Editing a nanobody against bacterial acetoacetyl-CoA reductase

The starting design is a 117-residue nanobody, modelled with its CDR2 and CDR3 loops against a patch of helix and loop on bacterial acetoacetyl-CoA reductase.

Target sequence: MVVNNAGITRDSVFKKMPHQAWKEVIDTNLNSVFNVTQPLFAAMCEKGFGRIINISSVNGLKGQFGQTNYSAAKAGMIGFSKALAAEGARYGVTVNVIAPGYTLTPMVEQMRAEVLQSIVDQVPMKRLAKPEEIANAVSYLASDAAAYITGETLSVNGGLYMR

Starting nanobody: QVQLQESGGGLVQAGGSLRLSCKASGIIFENYRMTWYRQAPGKERELVALIGPSGVTKTVDSVKGRFTISRDNVQNTVYLEMNNLKPEDTAVYYCNAEYLIELRSYWGQGTQVTVSS

Folding the sequences together gives this model.
Amino acid sequence: MVVNNAGITRDSVFKKMPHQAWKEVIDTNLNSVFNVTQPLFAAMCEKGFGRIINISSVNGLKGQFGQTNYSAAKAGMIGFSKALAAEGARYGVTVNVIAPGYTLTPMVEQMRAEVLQSIVDQVPMKRLAKPEEIANAVSYLASDAAAYITGETLSVNGGLYMR
Amino acid sequence: QVQLQESGGGLVQAGGSLRLSCKASGIIFENYRMTWYRQAPGKERELVALIGPSGVTKTVDSVKGRFTISRDNVQNTVYLEMNNLKPEDTAVYYCNAEYLIELRSYWGQGTQVTVSS
């Protein structure tokens, strides 16, 4: 099982986005998926079993103001995952994506109450996800029960974005 | 029932120190963000410092370097160490506990801090 969960943000409106902000986000969030996954994929296919789970974001699905770099990286891993799922399917290797919404993180813990309220108000379930709710989705996609699921993007966002 | 009890306030000379405590009951303390607010007469309540469930802290610029927030999850208590106190720090200090997942919050009754020149 491989879980690709590396992620940083370097938010900027596009007309002012420094090249460094673009490069750092692409390198960390997208190029890392290739670098981590490629060495392991051949062995998974040889073994006839594998589970690759890529952690995207609701912002890779809907886009986000000030996040052309982050949204590109998170959307790009969805396309990557679909292509790799097609290659791995005959070998019993599944490749899936989880797209979380707003989850309790150290960054969120520092936000002012009114900012948090505005975020929570956007979510139909009217709350943040607990970290374990994302982990439970990962565990399901990694399990034998998910053997027929590949190339899928599972939204775990409390209804924030529906497709 | 949720209860937050502040203590440690009082009268102190400028340049002095105080340690505020807030003991919580009726919550799973380690899951809550704990925040100190203060309110001077005629002013809006303002955030002073917070400490999250992960232990991450944030302190407003006006008290940065002078005030330190910490928590003891065994004693269910949050602390505000206040050093180099100034007359403008005079206020009622309130303890707030937030369950960030659902944005439920609870407030203490407040403790008076008075800094004389």

Numbering runs sequentially along each chain, with no antibody scheme. All structures are predicted, and every effect on binding is a computational judgement of the modelled interface, not a measurement.

The binder's Arg33, in CDR1, hydrogen-bonds to the backbone of target Glu109 and Met111. In CDR2, Ser54 hydrogen-bonds to Glu109, while Leu50, Pro53 and Val56 cover that residue and target Gln110. In CDR3, Leu100 and Ile101 meet target Leu104, Glu102 rests on target Arg127, and Leu103 lies along a target helix. Each variant is compared with the parent sequence, meaning the best design so far.

Here is what Gly55→Glu + Ile101→Leu + Glu102→Phe does to this binder: it sharply lowers predicted affinity. In the parent, Ile101 touches target Leu104, Arg127, Leu128 and Lys130 and shares a backbone hydrogen bond with Leu128. The variant has no reliable pose. A new acid near target Glu109 could be repelled, but the three edits cannot be separated.

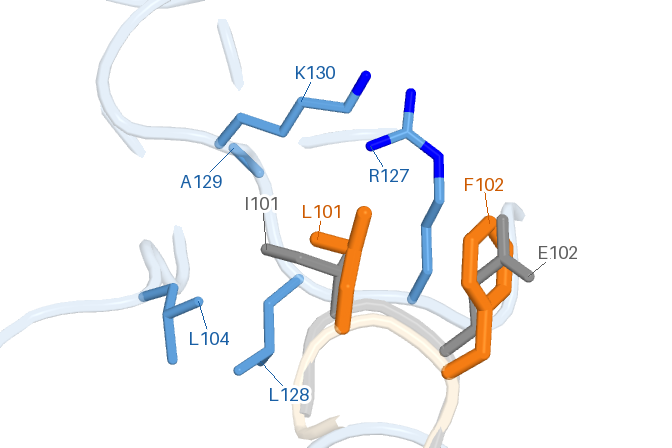
Ile101→Leu and Glu102→Phe near target Leu104, Arg127 and Leu128, with old side chains gray, new ones orange and target residues blue. In every panel, a dashed line is a polar contact in that particular model; the text counts only contacts that most of the models share.

By the model's reckoning, Leu100→Val + Ile101→Lys + Glu102→Gln is a much weaker binder than the parent sequence, and it cannot be placed with confidence. Valine shortens the side chain that reached target Leu104 and Glu109, while lysine brings positive charge toward target Arg127 and Lys130. Either could contribute.

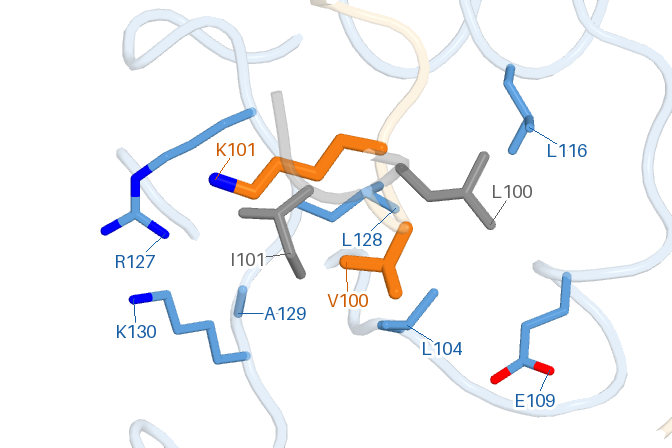
Ile101→Lys and Leu100→Val near target Leu104, Arg127 and Lys130.

Arg33→Ser + Leu100→Phe + Ile101→Gln yields a far looser predicted binder, with no settled pose. Serine is probably too short to replace arginine's bonds to the target backbone, and both hydrophobic contacts with target Leu104 change at once, so the cause is unresolved.

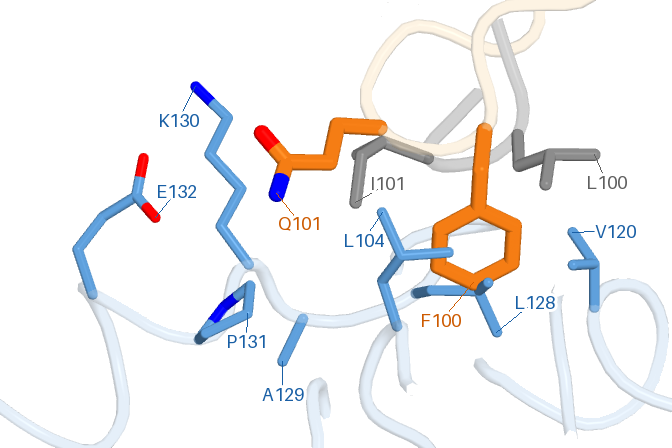
Leu100→Phe and Ile101→Gln near target Leu104, Val120 and Leu128.

The sequence containing Gly52→Pro is expected to bind much more loosely. This CDR2 glycine only grazes target Glu109, yet replacing it leaves the docking uncertain. Proline adds bulk and restricts the backbone, and this loop may tolerate neither.

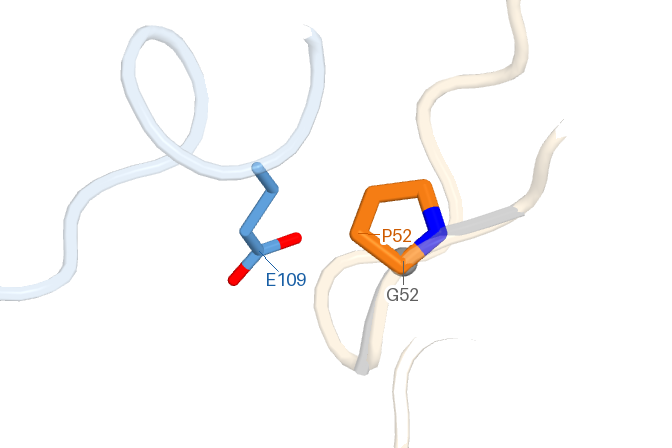
Gly52→Pro beside target Glu109.

Engineered into the parent sequence, Ser54→Asn greatly loosens predicted binding. The serine bonds to target Glu109 through both backbone and side chain, and no dependable pose survives its replacement. Asparagine can also donate hydrogen bonds, so the likely problem is its greater size and different geometry.

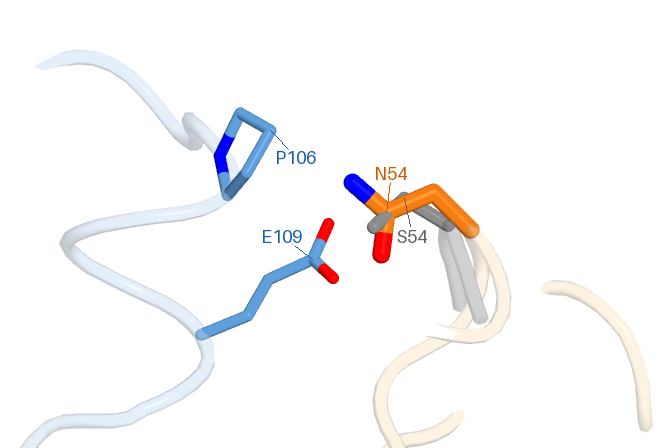
Ser54→Asn near target Pro106 and Glu109.

What Ile101→Thr does to predicted binding is weaken it severely, leaving no trustworthy pose. Threonine keeps isoleucine's branching but is smaller and polar. The site between target Leu104 and the Arg127–Lys130 loop appears to need more hydrocarbon than threonine offers.

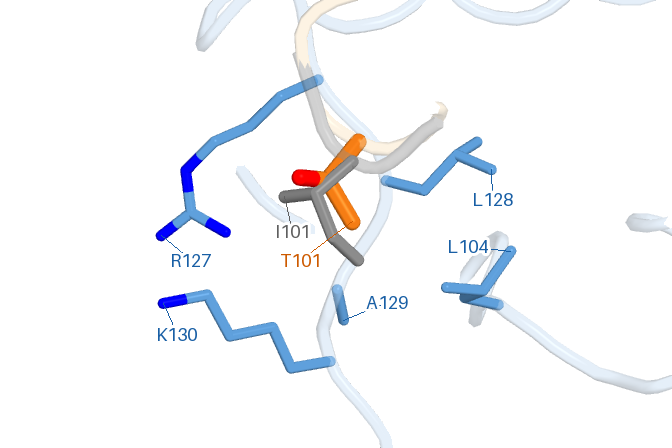
Ile101→Thr near target Leu104, Leu128 and Lys130.

Leu50→Phe + Thr57→Asn + Glu102→Phe lowers predicted affinity. The phenylalanines keep their predecessors' partners, target Gln110 and Arg127, while Asn57 loses threonine's faint touch on Gln110. Giving up an acid beside Arg127 may cost something, but the contacts identify no clear cause.

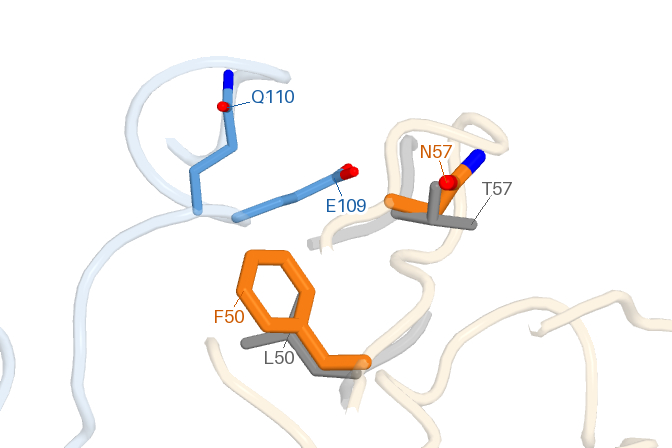
Leu50→Phe and Thr57→Asn near target Glu109 and Gln110.

By the model's reckoning, Lys58→Asn is a stronger binder, and it becomes the parent sequence. Old and new side chains both just brush target Gln110, so the contacts do not explain the gain. Removing a positive charge in the vicinity of target Arg112 is one possibility.

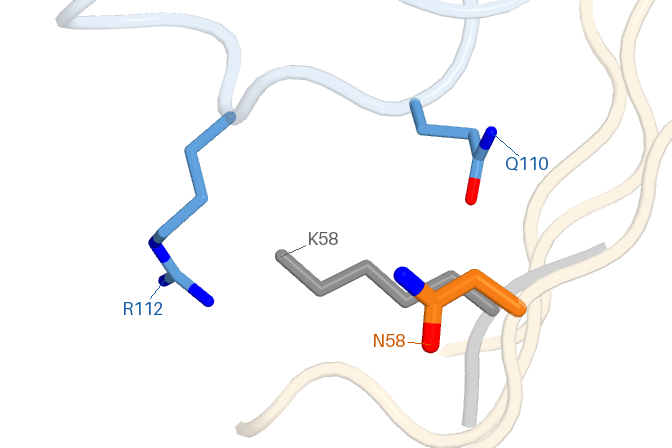
Lys58→Asn near target Gln110 and Arg112.

Ser54→Gly + Asn58→Met + Ile101→Glu, applied to this parent, yields a far looser predicted binder whose placement is uncertain. Glycine removes the hydroxyl that bonded to target Glu109, and glutamate puts a charge where isoleucine met target Leu104. Both positions have already proved sensitive alone, so neither can take all the blame.

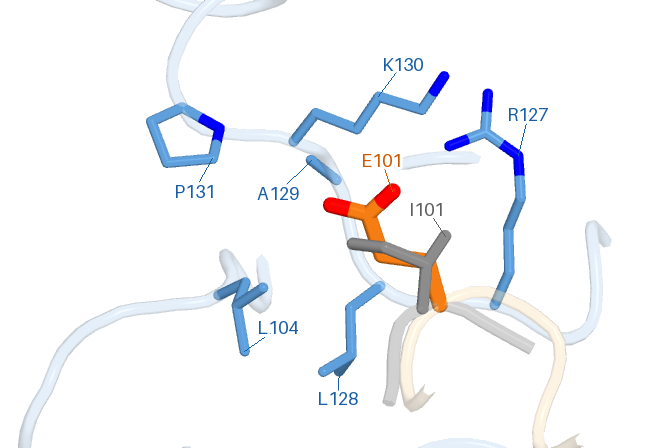
Ile101→Glu near target Leu104, Arg127 and Lys130.

The sequence containing Ile101→Leu is expected to bind more loosely. Leucine still meets target Leu104 and Lys130, but loses Arg127 and Leu128, including the backbone hydrogen bond. Since the two side chains are isomers, this suggests that shape matters alongside hydrophobicity: isoleucine may hold CDR3 where the backbones can pair.

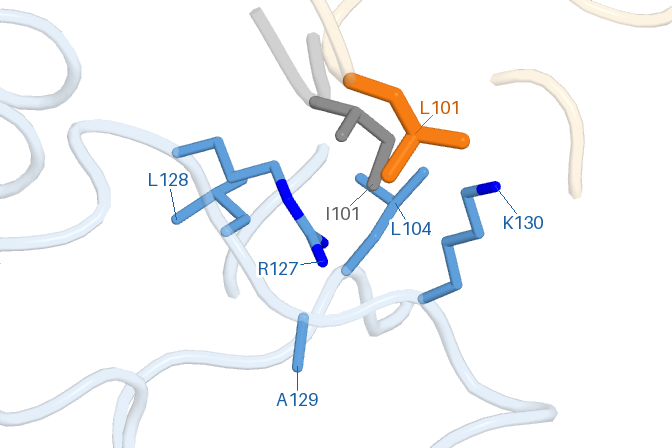
Ile101→Leu near target Leu104, Arg127, Leu128 and Lys130.

Engineered into the parent sequence, Asn58→Ser + Tyr99→Glu + Leu103→Ile loosens predicted binding. Ser58 still skims target Gln110, but Glu99 gives up tyrosine's light contact with target Lys130, despite their opposite charges. Ile103 keeps target Leu116 and Val120 and loses Gln117. These small losses may add up, though none is isolated.

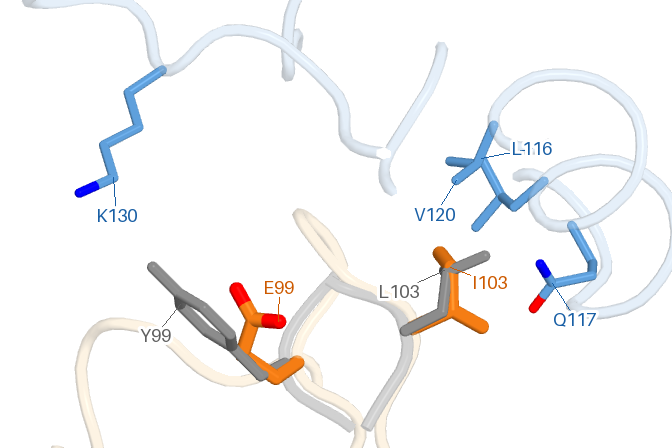
Leu103→Ile and Tyr99→Glu near target Leu116, Gln117, Val120 and Lys130.

What Leu103→Tyr does to predicted binding is leave it about as it is, and the parent keeps leucine. The ring trades target Leu116 and Val120 for Ala113 while retaining Gln117. This helix face seems to offer a large side chain two comparable resting places.

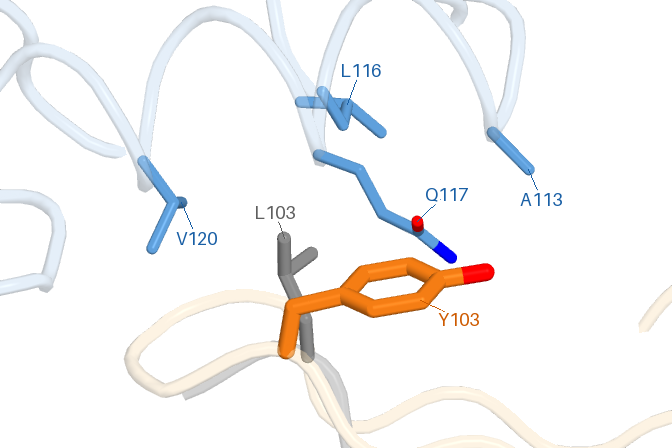
Leu103→Tyr beside target Ala113, Leu116, Gln117 and Val120.

Gly52→Arg + Leu100→Asp + Ile101→Leu sharply lowers predicted affinity, and no clear pose emerges. Aspartate replaces a hydrophobic contact with target Leu104 and sets an acid near target Glu109. That looks unfavorable, but the variant also replaces the CDR2 glycine and includes a leucine already predicted to be costly.

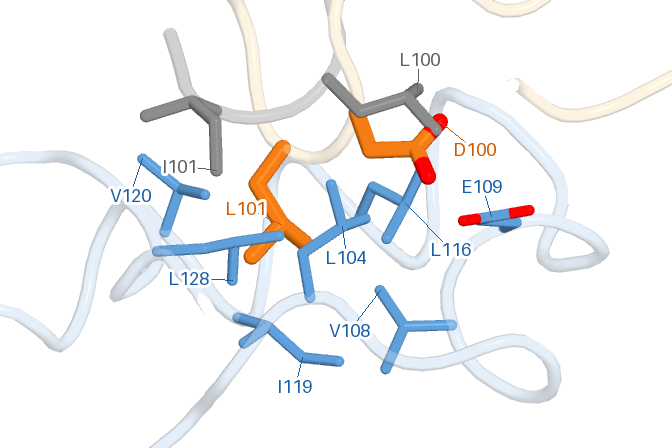
Ile101→Leu and Leu100→Asp near target Leu104, Glu109 and Leu128.

By the model's reckoning, Ser54→Gln + Ile101→Leu + Glu102→Asp is a much weaker binder, with no convincing placement. The drop exceeds that of Ile101→Leu alone. Glu102 has only a slight contact with target Arg127 in this parent, so disturbing Ser54's bonds to target Glu109 is the likelier added cost.

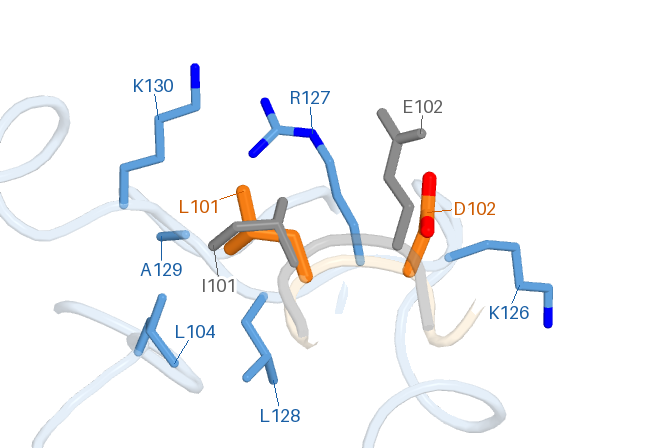
Ile101→Leu and Glu102→Asp near target Leu104, Arg127 and Leu128.

Gly52→Lys yields a far looser predicted binder that the model cannot dock reliably. Lysine might seem a natural partner for target Glu109, which the glycine lightly touches, but any attraction is apparently outweighed by a lack of room or by strain in the loop.

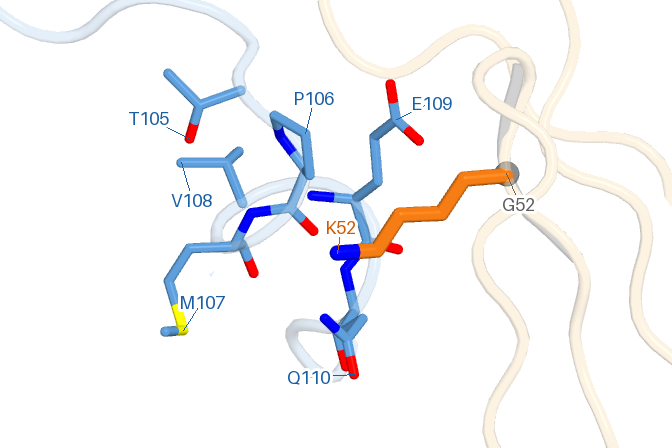
Gly52→Lys near target Pro106, Glu109 and Gln110.

The sequence containing Gly52→Val is expected to bind much more loosely, again without a firm pose. Even a compact, uncharged side chain is poorly tolerated beside target Glu109. Together with proline and lysine, this points to a need for glycine's small size or backbone freedom.

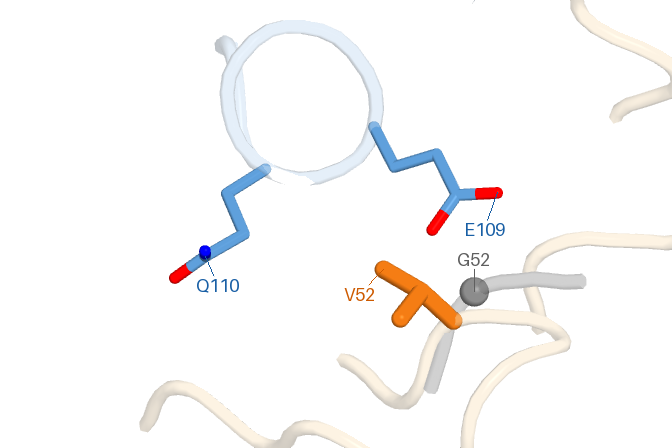
Gly52→Val near target Glu109 and Gln110.

Engineered into the parent sequence, Gly52→Tyr + Pro53→His + Val56→His greatly loosens predicted binding and leaves the pose unresolved. Three aromatic rings enter a loop that lay close against target Pro106, Glu109 and Gln110. Losing the glycine could suffice, so the result says little about either histidine.

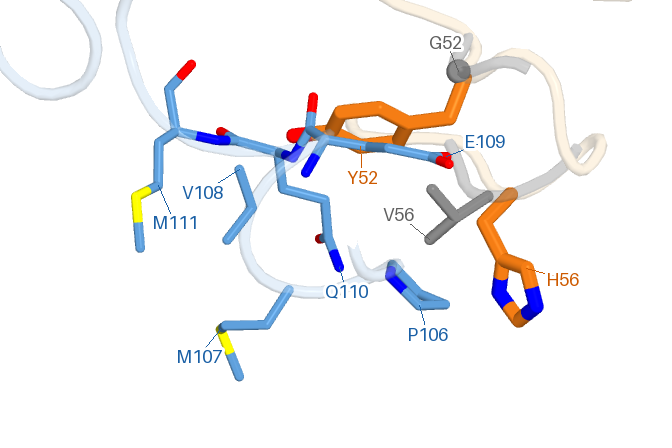
Val56→His and Gly52→Tyr near target Pro106, Glu109 and Gln110.

What Ile28→Thr + Pro53→Leu + Leu103→Tyr does to predicted binding is strengthen it, and all three edits are carried forward. Position 28, in CDR1, has no consistent target contact before or after. Tyr103 again lies on target Ala113 and Gln117. Leu53 keeps proline's contact with target Glu109 and adds a backbone hydrogen bond, plausibly through the amide hydrogen that proline lacks. Since tyrosine alone was neutral, that bond is an attractive explanation, but Pro53→Leu is not tested by itself.

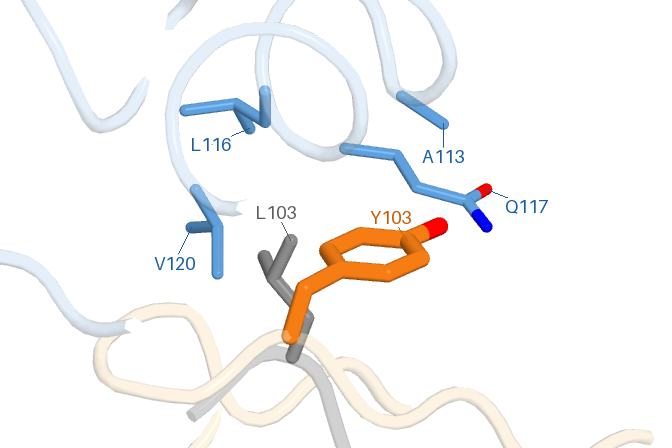
Leu103→Tyr against target Ala113, Leu116, Gln117 and Val120.

The best design overall therefore carries Ile28→Thr + Pro53→Leu + Lys58→Asn + Leu103→Tyr. It is predicted to bind far better than the starting design, though confidence in its interface is only moderate.

Final nanobody: QVQLQESGGGLVQAGGSLRLSCKASGITFENYRMTWYRQAPGKERELVALIGLSGVTNTVDSVKGRFTISRDNVQNTVYLEMNNLKPEDTAVYYCNAEYLIEYRSYWGQGTQVTVSS

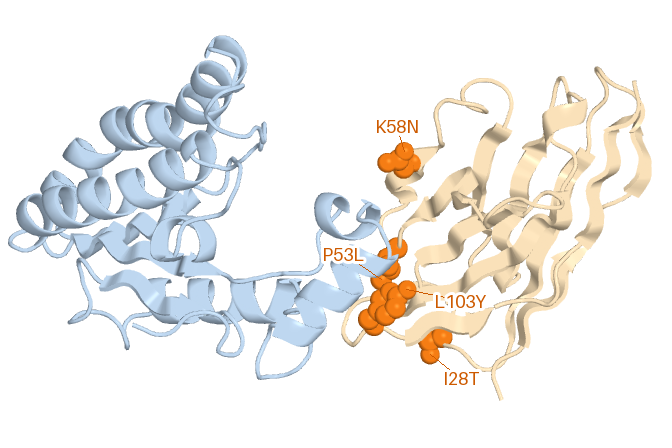
The whole final complex, with the target pale blue, the binder pale orange and side chains that differ from the start as orange spheres.

The predictions favor a binder that holds this target at two places. Around target Glu109 and Gln110, they favor glycine at binder position 52 and the small hydroxyl of Ser54, with Leu50 and Val56 providing cover and Arg33 bonding to the target backbone. The best design also has a backbone hydrogen bond from Leu53, and asparagine is preferred to lysine at the peripheral position 58.

At target Leu104 and the Arg127–Lys130 loop, the predictions favor Ile101, with its backbone paired to Leu128 and the hydrophobic Leu100 alongside. The support for Leu100, Arg33, Leu50 and Val56 is less direct, because they change only in combinations. Binder position 103 accepts either leucine or tyrosine against the target helix. The edits the predictions most clearly argue against are adding a side chain at 52, enlarging Ser54, and replacing Ile101 with a polar residue or even with leucine.